# Fitting a nanobody to a mixed charged and aromatic site on a glutaredoxin

This site on a glutaredoxin family protein from Actinomycetes posed a problem of mixed chemistry. Acidic, basic and aromatic side chains shared one surface, so a binder had to accommodate both signs of charge while covering hydrophobic rings. The binder was a 117-residue nanobody (VHH). All structures, and all judgments of whether a change helped or hurt binding, came from computation rather than measurement.

Target sequence: MSTLLPASAARVQLLVKPGCHLCEDAAATVAQVCGARGEAWEAVDGAAHPDLLERFVDEVPVLFVDGVQRDFWRVDPARLGRLLDAPRP

Starting nanobody: QVQLQESGGGLVQPGGSLRLSCAASGFTDSITNMRWYRQAPGEEREFVAFISVRGGNTNYADSVKGRFTISRDNGKNTLYLQMNSLKPEDTAVYFCVAKPRDGDPSWGQGTQVTVSS

Predicted complex (target, then binder):
């Protein structure tokens, strides 16, 4: 589990930044996959978390599931689905 | 286009050490950061470690922090992962990843690390 993420009840957190077209595509994928499963998710705004953005600026969007980074740059909907089908640790 | 070749994997006993290498070739000037991911059998891949090309900033997954060290050589074309105090849970295929500023990341083919008595 990453200690850099803000605390969240949501299983899925997506690190994004302003003006990021890939972030829009990734968020749509996350919303679809999570929505189909009734899973909560949240966007973590890198502008509000400069230490996170400094570390990940060239990787954004970054996908975390249960605090573990699973994808960056693009989100694979099939892999996200498999991760959500597994029990929460 | 960047090509990545990992090496240094193998079989090691719990508590042992390994050093993974990743040689980058091709159009490497655009790479802004490099990282290691790993994938255990039957699992999805997970982040292990990150290093920025400029500034040398590093980041680690909590599961490896204090045991693994990511670094690059003076030529900047070789990435390393020093793995100490290895555990059976570290058994996985380890992938080198290079990210250019404005393009898709390049992934290596992976090197197998097996930690078993």
């Amino acid at each position: 589990m990453s200690t850099l993420l803000p605390a969240s009840a949501a299983r899925v957190q997506l690190l994004v930044k302003p003006g990021c077209h890939l972030c829009e595509d990734a968020a749509a994928t996350v919303a679809q996959v999570c929505g189909a499963r009734g899973e909560a998710w949240e966007a973590v705004d890198g502008a509000a978390h400069p230490d996170l953005l400094e570390r990940f600026v060239d990787e954004v969007p970054v996908l975390f599931v249960d605090g573990v980074q699973r994808d960056f740059w693009r989100v694979d909907p099939a892999r996200l689905g498999r991760l959500l089908d597994a029990p929460r640790p | 286009q960047v090509q990545l070749q990992e090496s240094g994997g193998g079989l090691v006993q719990p508590g042992g050490s390994l050093r993974l290498s990743c040689a980058a070739s091709g159009f490497t000037d655009s790479i802004t950061n490099m990282r290691w991911y790993r994938q255990a059998p039957g699992e999805e891949r997970e982040f292990v470690a990150f290093i920025s090309v400029r500034g040398g900033n590093t980041n680690y997954a909590d599961s490896v922090k204090g045991r693994f060290t990511i670094s690059r050589d003076n030529g900047k074309n070789t990435l390393y992962l020093q793995m100490n105090s290895l555990k059976p849970e570290d058994t996985a295929v380890y992938f080198c990843v290079a990210k250019p500023r404005d393009g898709d990341p390049s992934w290596g083919q992976g090197t197998q690390v097996t930690v078993s008595s």

Numbering ran sequentially along each chain, with no antibody scheme. In the starting model, the nanobody's framework met the target's Gln69–Phe72 strand and a helix bearing Arg79, Arg82 and Leu83. Its CDR loops faced the target's Glu59, Phe72, Trp73 and Arg74. Each candidate was made from, and compared with, the best design so far, called the working design.

## 1. Binder positions 50 and 99

Leucine in place of Phe50 and aspartate in place of Lys99 rendered the binder far less potent in the prediction. Phe50 in CDR2 had rested against the target's Glu59, and Lys99 in CDR3 against its Phe72 and Trp73. The candidate had no reliable pose, so its contacts could not be read. Aspartate may have been too short to cover the rings, and it brought negative charge near the target's Asp58 and Glu59.

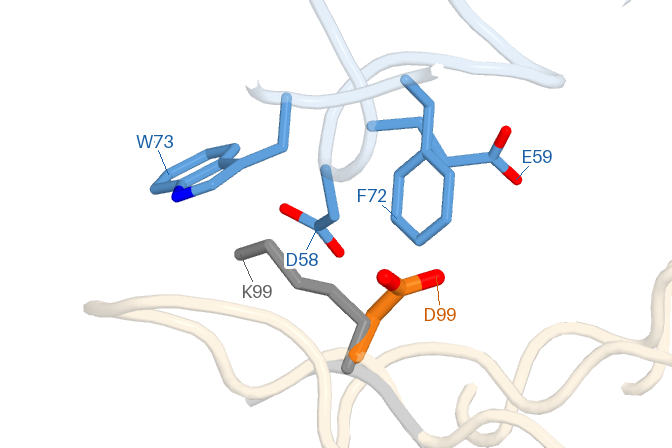
Aspartate in place of Lys99, overlaid on the working design's pose near target Asp58, Glu59, Phe72 and Trp73, with the old side chain gray, the new one orange and target residues blue. Each close-up shows one of several predicted models, with close polar atoms joined by dashes; the discussion ignores those that don't recur across predictions.

## 2. Binder positions 50 and 105

In simulations, the variant with isoleucine in place of Phe50 and arginine in place of Pro105 was predicted to bind far less favorably than the working design. Pro105 in CDR3 had fitted its compact ring against the target's Phe72 and Trp73. A flexible, charged arginine might have spoiled that fit, but position 50 also lost its ring, and no convincing complex emerged to separate the effects.

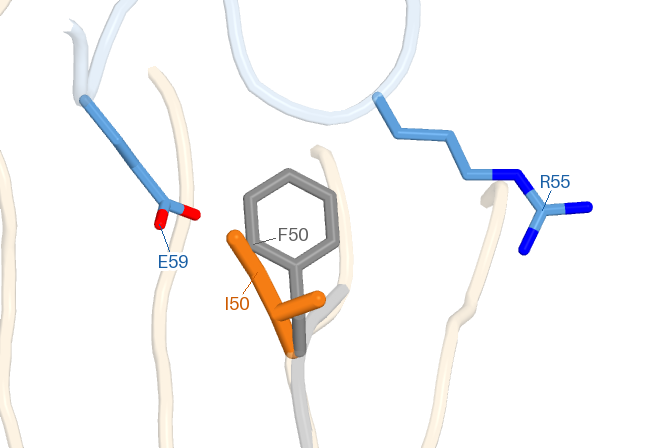
Isoleucine in place of Phe50, overlaid on the working design's pose near target Arg55 and Glu59.

## 3. Binder positions 33, 35, 57 and 103

Swapping in glycine for Asn33, tryptophan for Arg35, histidine for Asn57 and glutamine for Gly103 left a much weaker predicted binder. Arg35 in CDR1 had formed a salt bridge with the target's Glu59 and lain against its Phe72, while the other three had made marginal contact at most. Losing the charge pair was a plausible cause, although the candidate's placement was uncertain.

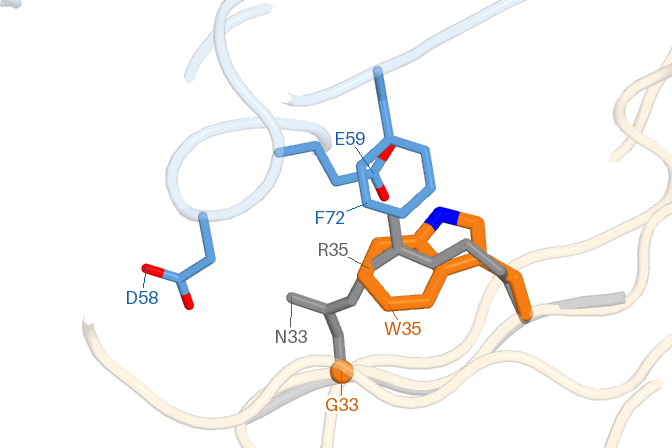
Tryptophan in place of Arg35 and glycine in place of Asn33, overlaid on the working design's pose near target Asp58, Glu59 and Phe72.

## 4. Binder positions 35, 99, 103 and 105

With histidine in place of Arg35, arginine in place of Lys99, serine in place of Gly103 and valine in place of Pro105, the modelled complex seemed far more loosely bound. Three residues that had covered the target's Phe72 changed at once, and no dependable pose remained. Histidine, shorter and mostly neutral, was unlikely to reproduce the salt bridge, but no single substitution could be blamed.

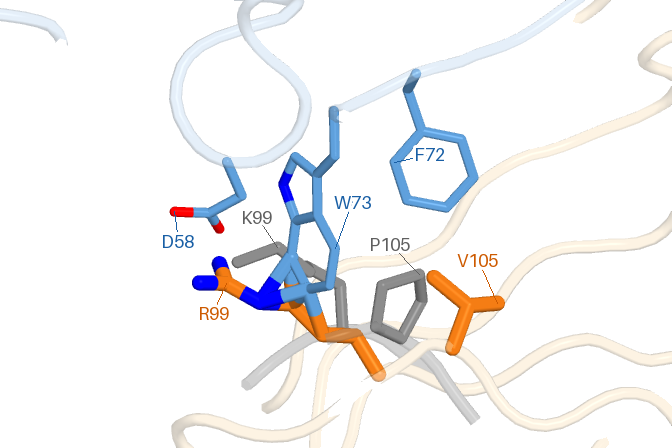
Arginine in place of Lys99 and valine in place of Pro105, with target Asp58, Phe72 and Trp73.

## 5. Binder positions 50 and 57

After leucine in place of Phe50 and histidine in place of Asn57, predicted binding deteriorated sharply, and the binder could not be placed with confidence. Asn57 had held no lasting contact, so suspicion fell on position 50. Leucine may have lacked the flat face that phenylalanine presented to the target's Glu59.

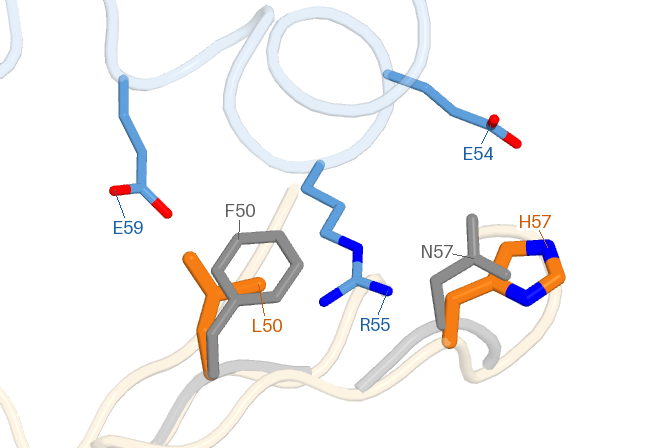
Leucine in place of Phe50 and histidine in place of Asn57, overlaid on the working design's pose near target Glu54, Arg55 and Glu59.

## 6. Binder positions 35 and 105

Our calculations indicated that tyrosine in place of both Arg35 and Pro105 strongly disfavored complex formation. Both original residues had touched the target's Phe72. Extra rings might suit an aromatic patch in principle, but these removed the charge facing its Glu59 and probably crowded the space proline had filled. No trustworthy pose was available to check this.

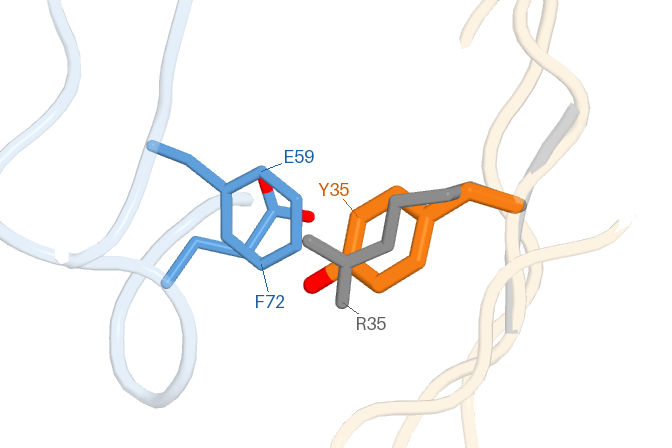
Tyrosine in place of Arg35, overlaid on the working design's pose near target Glu59 and Phe72.

## 7. Binder positions 58 and 59

Tyrosine in place of Thr58 and leucine in place of Asn59 made the binder far less potent by computation. Both CDR2 residues had only grazed the target's Arg55, with Asn59 also brushing its Phe56. Such light contacts did not explain the size of the loss, and the candidate settled into no clear pose.

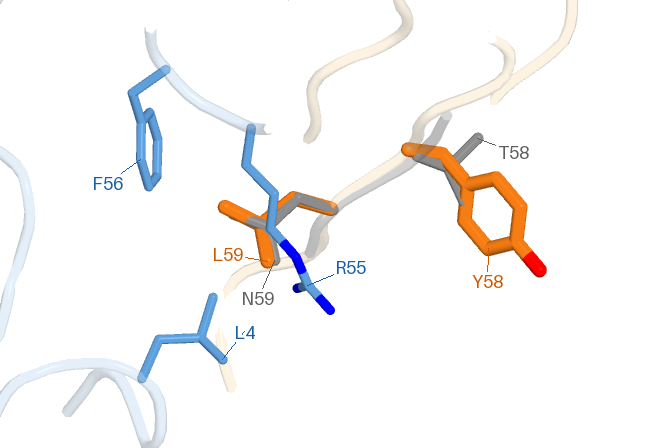
Leucine in place of Asn59 and tyrosine in place of Thr58, overlaid on the working design's pose near target Leu4, Arg55 and Phe56.

## 8. Binder positions 50, 57, 101 and 103

The variant with tyrosine in place of Phe50, isoleucine in place of Asn57, lysine in place of Arg101 and arginine in place of Gly103 was predicted to bind more favorably than the working design. Tyr50 kept a ring against the target's Glu59, and the binder's unchanged Asn33 gained a hydrogen bond to the target's Asp58. Ile57 and Lys101 made no persistent contact, and Arg103 only skimmed the target's Trp73, as glycine had. The gain could not be assigned to one substitution, and all four were carried forward.

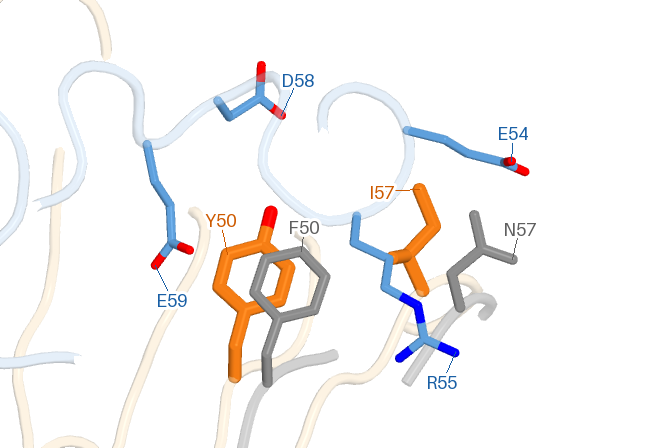
Tyrosine in place of Phe50 and isoleucine in place of Asn57, with target Glu54, Arg55, Asp58 and Glu59.

## 9. Binder position 97

Swapping in tyrosine for Val97 alone gave a much weaker predicted binder, with no credible pose. Val97 in CDR3 had sat against the target's Phe72. The result suggested a snug space that suited a small hydrophobic side chain and could not take a large ring.

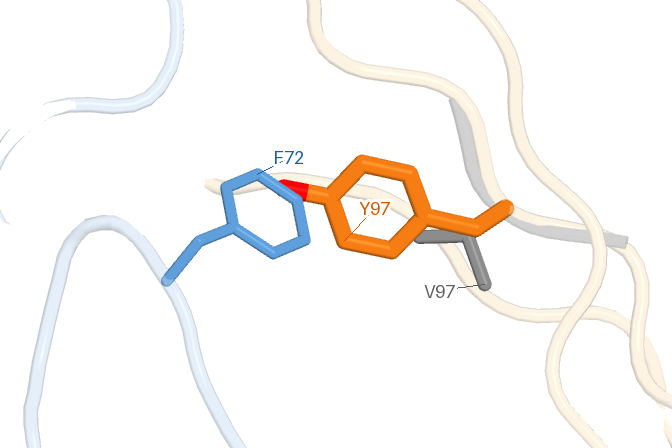
Tyrosine in place of Val97, overlaid on the working design's pose near target Phe72.

## 10. Binder position 50

With lysine in place of Tyr50, the computed complex seemed far more loosely bound, and its geometry was uncertain. A positive charge beside the target's Glu59 looked reasonable on paper. The loss implied that a flexible, charged chain could not stand in for the ring that had rested there.

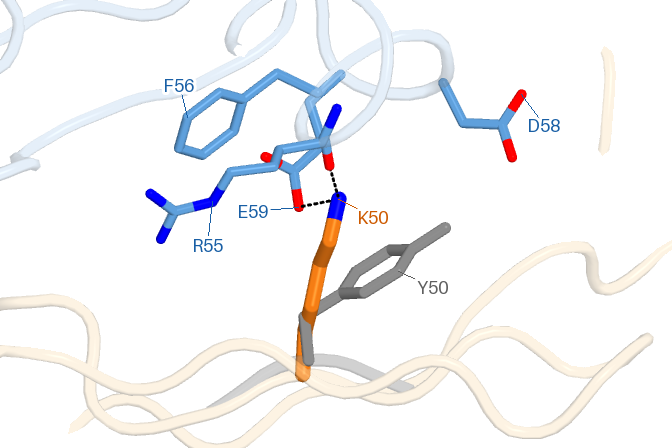
Lysine in place of Tyr50, with target Arg55, Phe56, Asp58 and Glu59.

## 11. Binder positions 50, 59, 102 and 105

After glutamate in place of Tyr50, isoleucine in place of Asn59, glutamate in place of Asp102 and glycine in place of Pro105, predicted binding fell steeply. No firm pose emerged, and several causes were possible. Glu50 brought like charge toward the target's Glu59, and Ile59 could not keep the hydrogen bond that Asn59 by then made to the target's Arg55. Gly105 offered no side chain to the aromatic patch, whose edge Asp102 had only brushed.

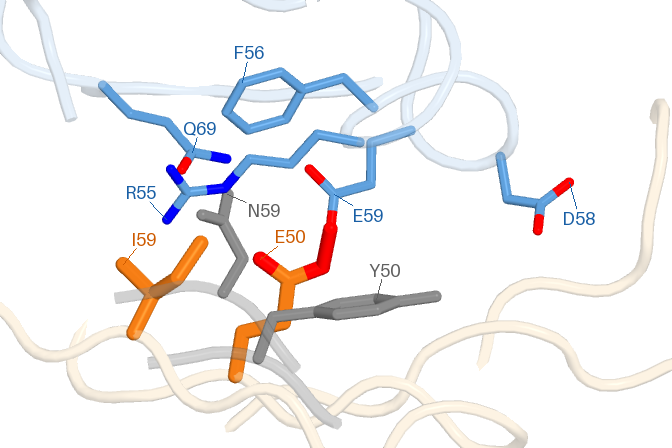
Glutamate in place of Tyr50 and isoleucine in place of Asn59, with target Arg55, Phe56, Asp58, Glu59 and Gln69.

## 12. Binder positions 50 and 99

The calculations indicated that phenylalanine in place of Tyr50 and aspartate in place of Lys99 strongly disfavored binding, leaving no well-defined complex. Unlike candidate 1, this one retained a ring to face the target's Glu59. That strengthened the case against aspartate where lysine had covered the target's Phe72 and Trp73, though the missing tyrosine hydroxyl could also have contributed.

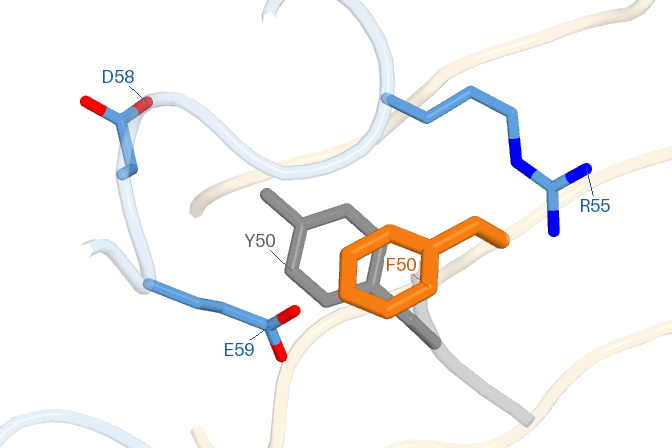
Phenylalanine in place of Tyr50, with target Arg55, Asp58 and Glu59.

## 13. Binder positions 54 and 58

Serine in place of Arg54 and isoleucine in place of Thr58 rendered the binder far more potent in the prediction. Neither original residue had held a stable contact in the working design, nor did Ser54, but Ile58 made a backbone hydrogen bond to the target's Arg55. The target's Asp58 also gained a salt bridge from the binder's Arg35, a hydrogen bond from Tyr50 and packing from Asn33. Because the new contacts involved backbone or unchanged residues, the pair may have acted by reseating CDR2. Both substitutions entered the working design.

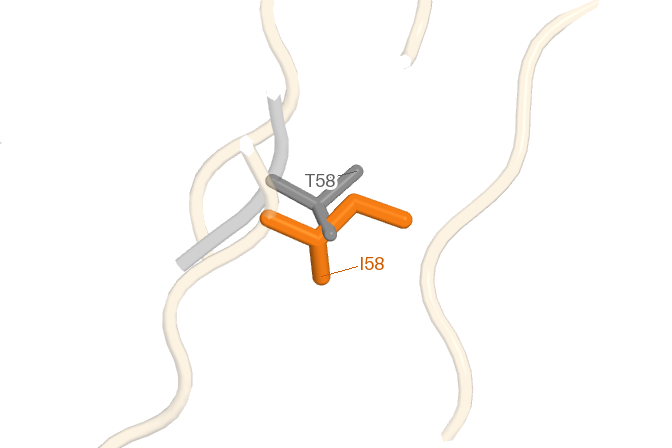
Isoleucine in place of Thr58, with no target residue close enough to be drawn.

## 14. Binder positions 35 and 99

In simulations, the variant with phenylalanine in place of Arg35 and arginine in place of Lys99 had far less favorable predicted binding and adopted no reliable pose. Arg35 had by then paired with both Asp58 and Glu59 of the target, which phenylalanine could not do. Position 99 kept its positive charge, making the loss of Arg35 the likelier cause.

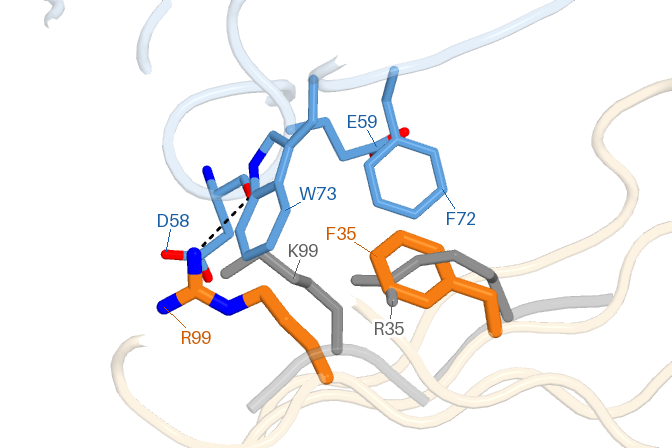
Phenylalanine in place of Arg35 and arginine in place of Lys99, with target Asp58, Glu59, Phe72 and Trp73.

## 15. Binder positions 50 and 103

Swapping in phenylalanine for Tyr50 and glycine for Arg103 left a much weaker predicted binder. Phe50 still lay against the target's Glu59 but lost tyrosine's hydrogen bond and packing with its Asp58. The binder's Asn33 also stopped packing on that aspartate, and its Asp62 lost a hydrogen bond to the backbone of the target's Ser2. Position 103 grazed the target's Trp73 either way, so the contacts pointed toward the hydroxyl, although a longer-range effect of the lost charge remained possible.

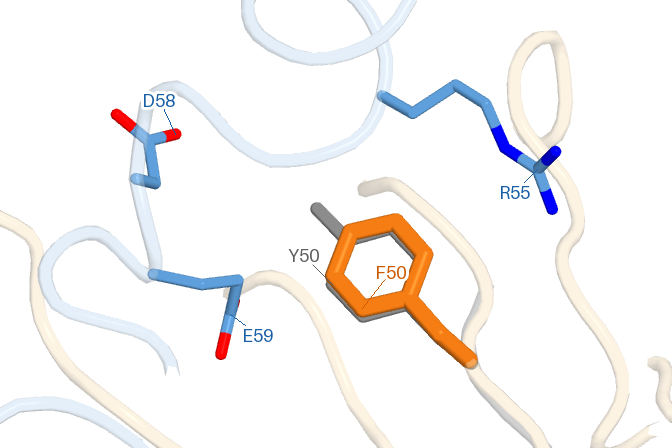
Phenylalanine in place of Tyr50, with target Arg55, Asp58 and Glu59.

## 16. Binder position 99

With arginine in place of Lys99 alone, the modelled complex seemed more tightly bound. Arg99 still covered the target's Phe72 and Trp73, and it added a salt bridge and a hydrogen bond to the backbone of the target's Asp58, probably through its longer reach and broad guanidinium group. The binder's Asp62 gained a hydrogen bond to the backbone of the target's Thr3. Meanwhile, Tyr50 lost its contacts with the target's Asp58, and Asn33 its packing there.

The substitution was kept. Its benefit suggested that candidates 4 and 14 had suffered from their other changes, which in both included replacing Arg35.

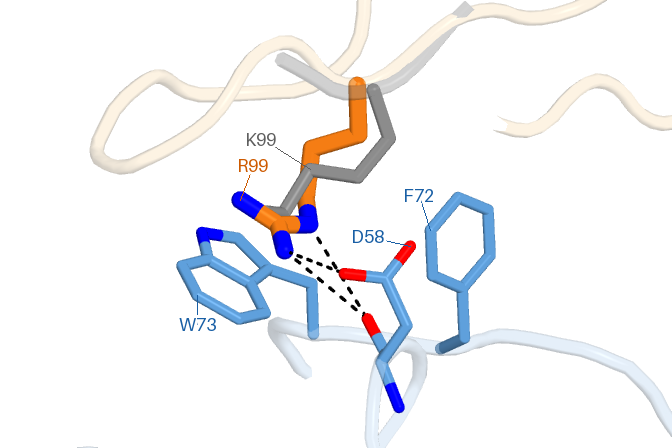
Arginine in place of Lys99, with target Asp58, Phe72 and Trp73.

## The resulting design

Candidate 16 was the best overall, with a confidently modelled interface and far better predicted binding than the start. It carried Tyr50, Ser54, Ile57, Ile58, Arg99, Lys101 and Arg103.

Final nanobody: QVQLQESGGGLVQPGGSLRLSCAASGFTDSITNMRWYRQAPGEEREFVAYISVSGGIINYADSVKGRFTISRDNGKNTLYLQMNSLKPEDTAVYFCVARPKDRDPSWGQGTQVTVSS

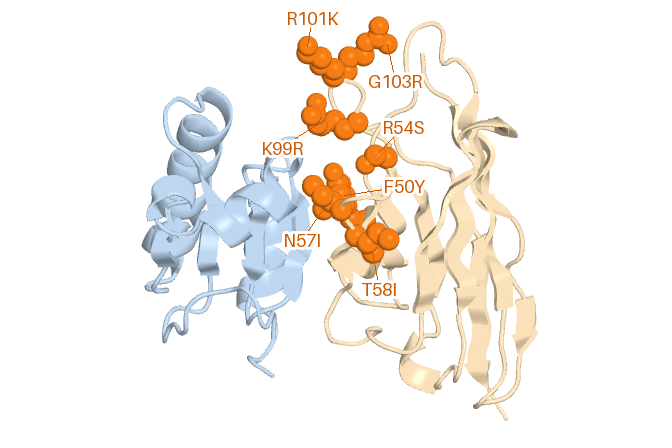
The whole final complex, with the target pale blue, the binder pale orange and the side chains that differ from the start as orange spheres.

## What the predictions favored at this site

The predictions favored arginine at binder positions 35 and 99, where it could pair with the target's acidic Asp58/Glu59 patch while lying against its aromatic rings. Compact Val97 and Pro105 completed the cover of those rings. Position 50 did best with tyrosine against the target's Glu59, though its hydrogen bond to the target's Asp58 did not persist. Polar Asn33 and Asn59 supplied hydrogen bonds to the target's Asp58 and Arg55, respectively, and Ser54 with Ile58 was favored as a pair.

Other contacts were never varied, so their support came from the models alone. The binder's Glu44, Arg45 and Asp104 formed salt bridges with the target's Arg82, Asp71 and Arg74, respectively, while its Tyr37 and Phe47 hydrogen-bonded to the target's Gln69.

The clearest things to avoid were tyrosine at binder position 97 and lysine at 50, each tested alone. Predicted binding also fell whenever Arg35, Asn59 or Pro105 was replaced, position 50 became aliphatic or acidic, or position 99 became aspartate, though these changes always came with others.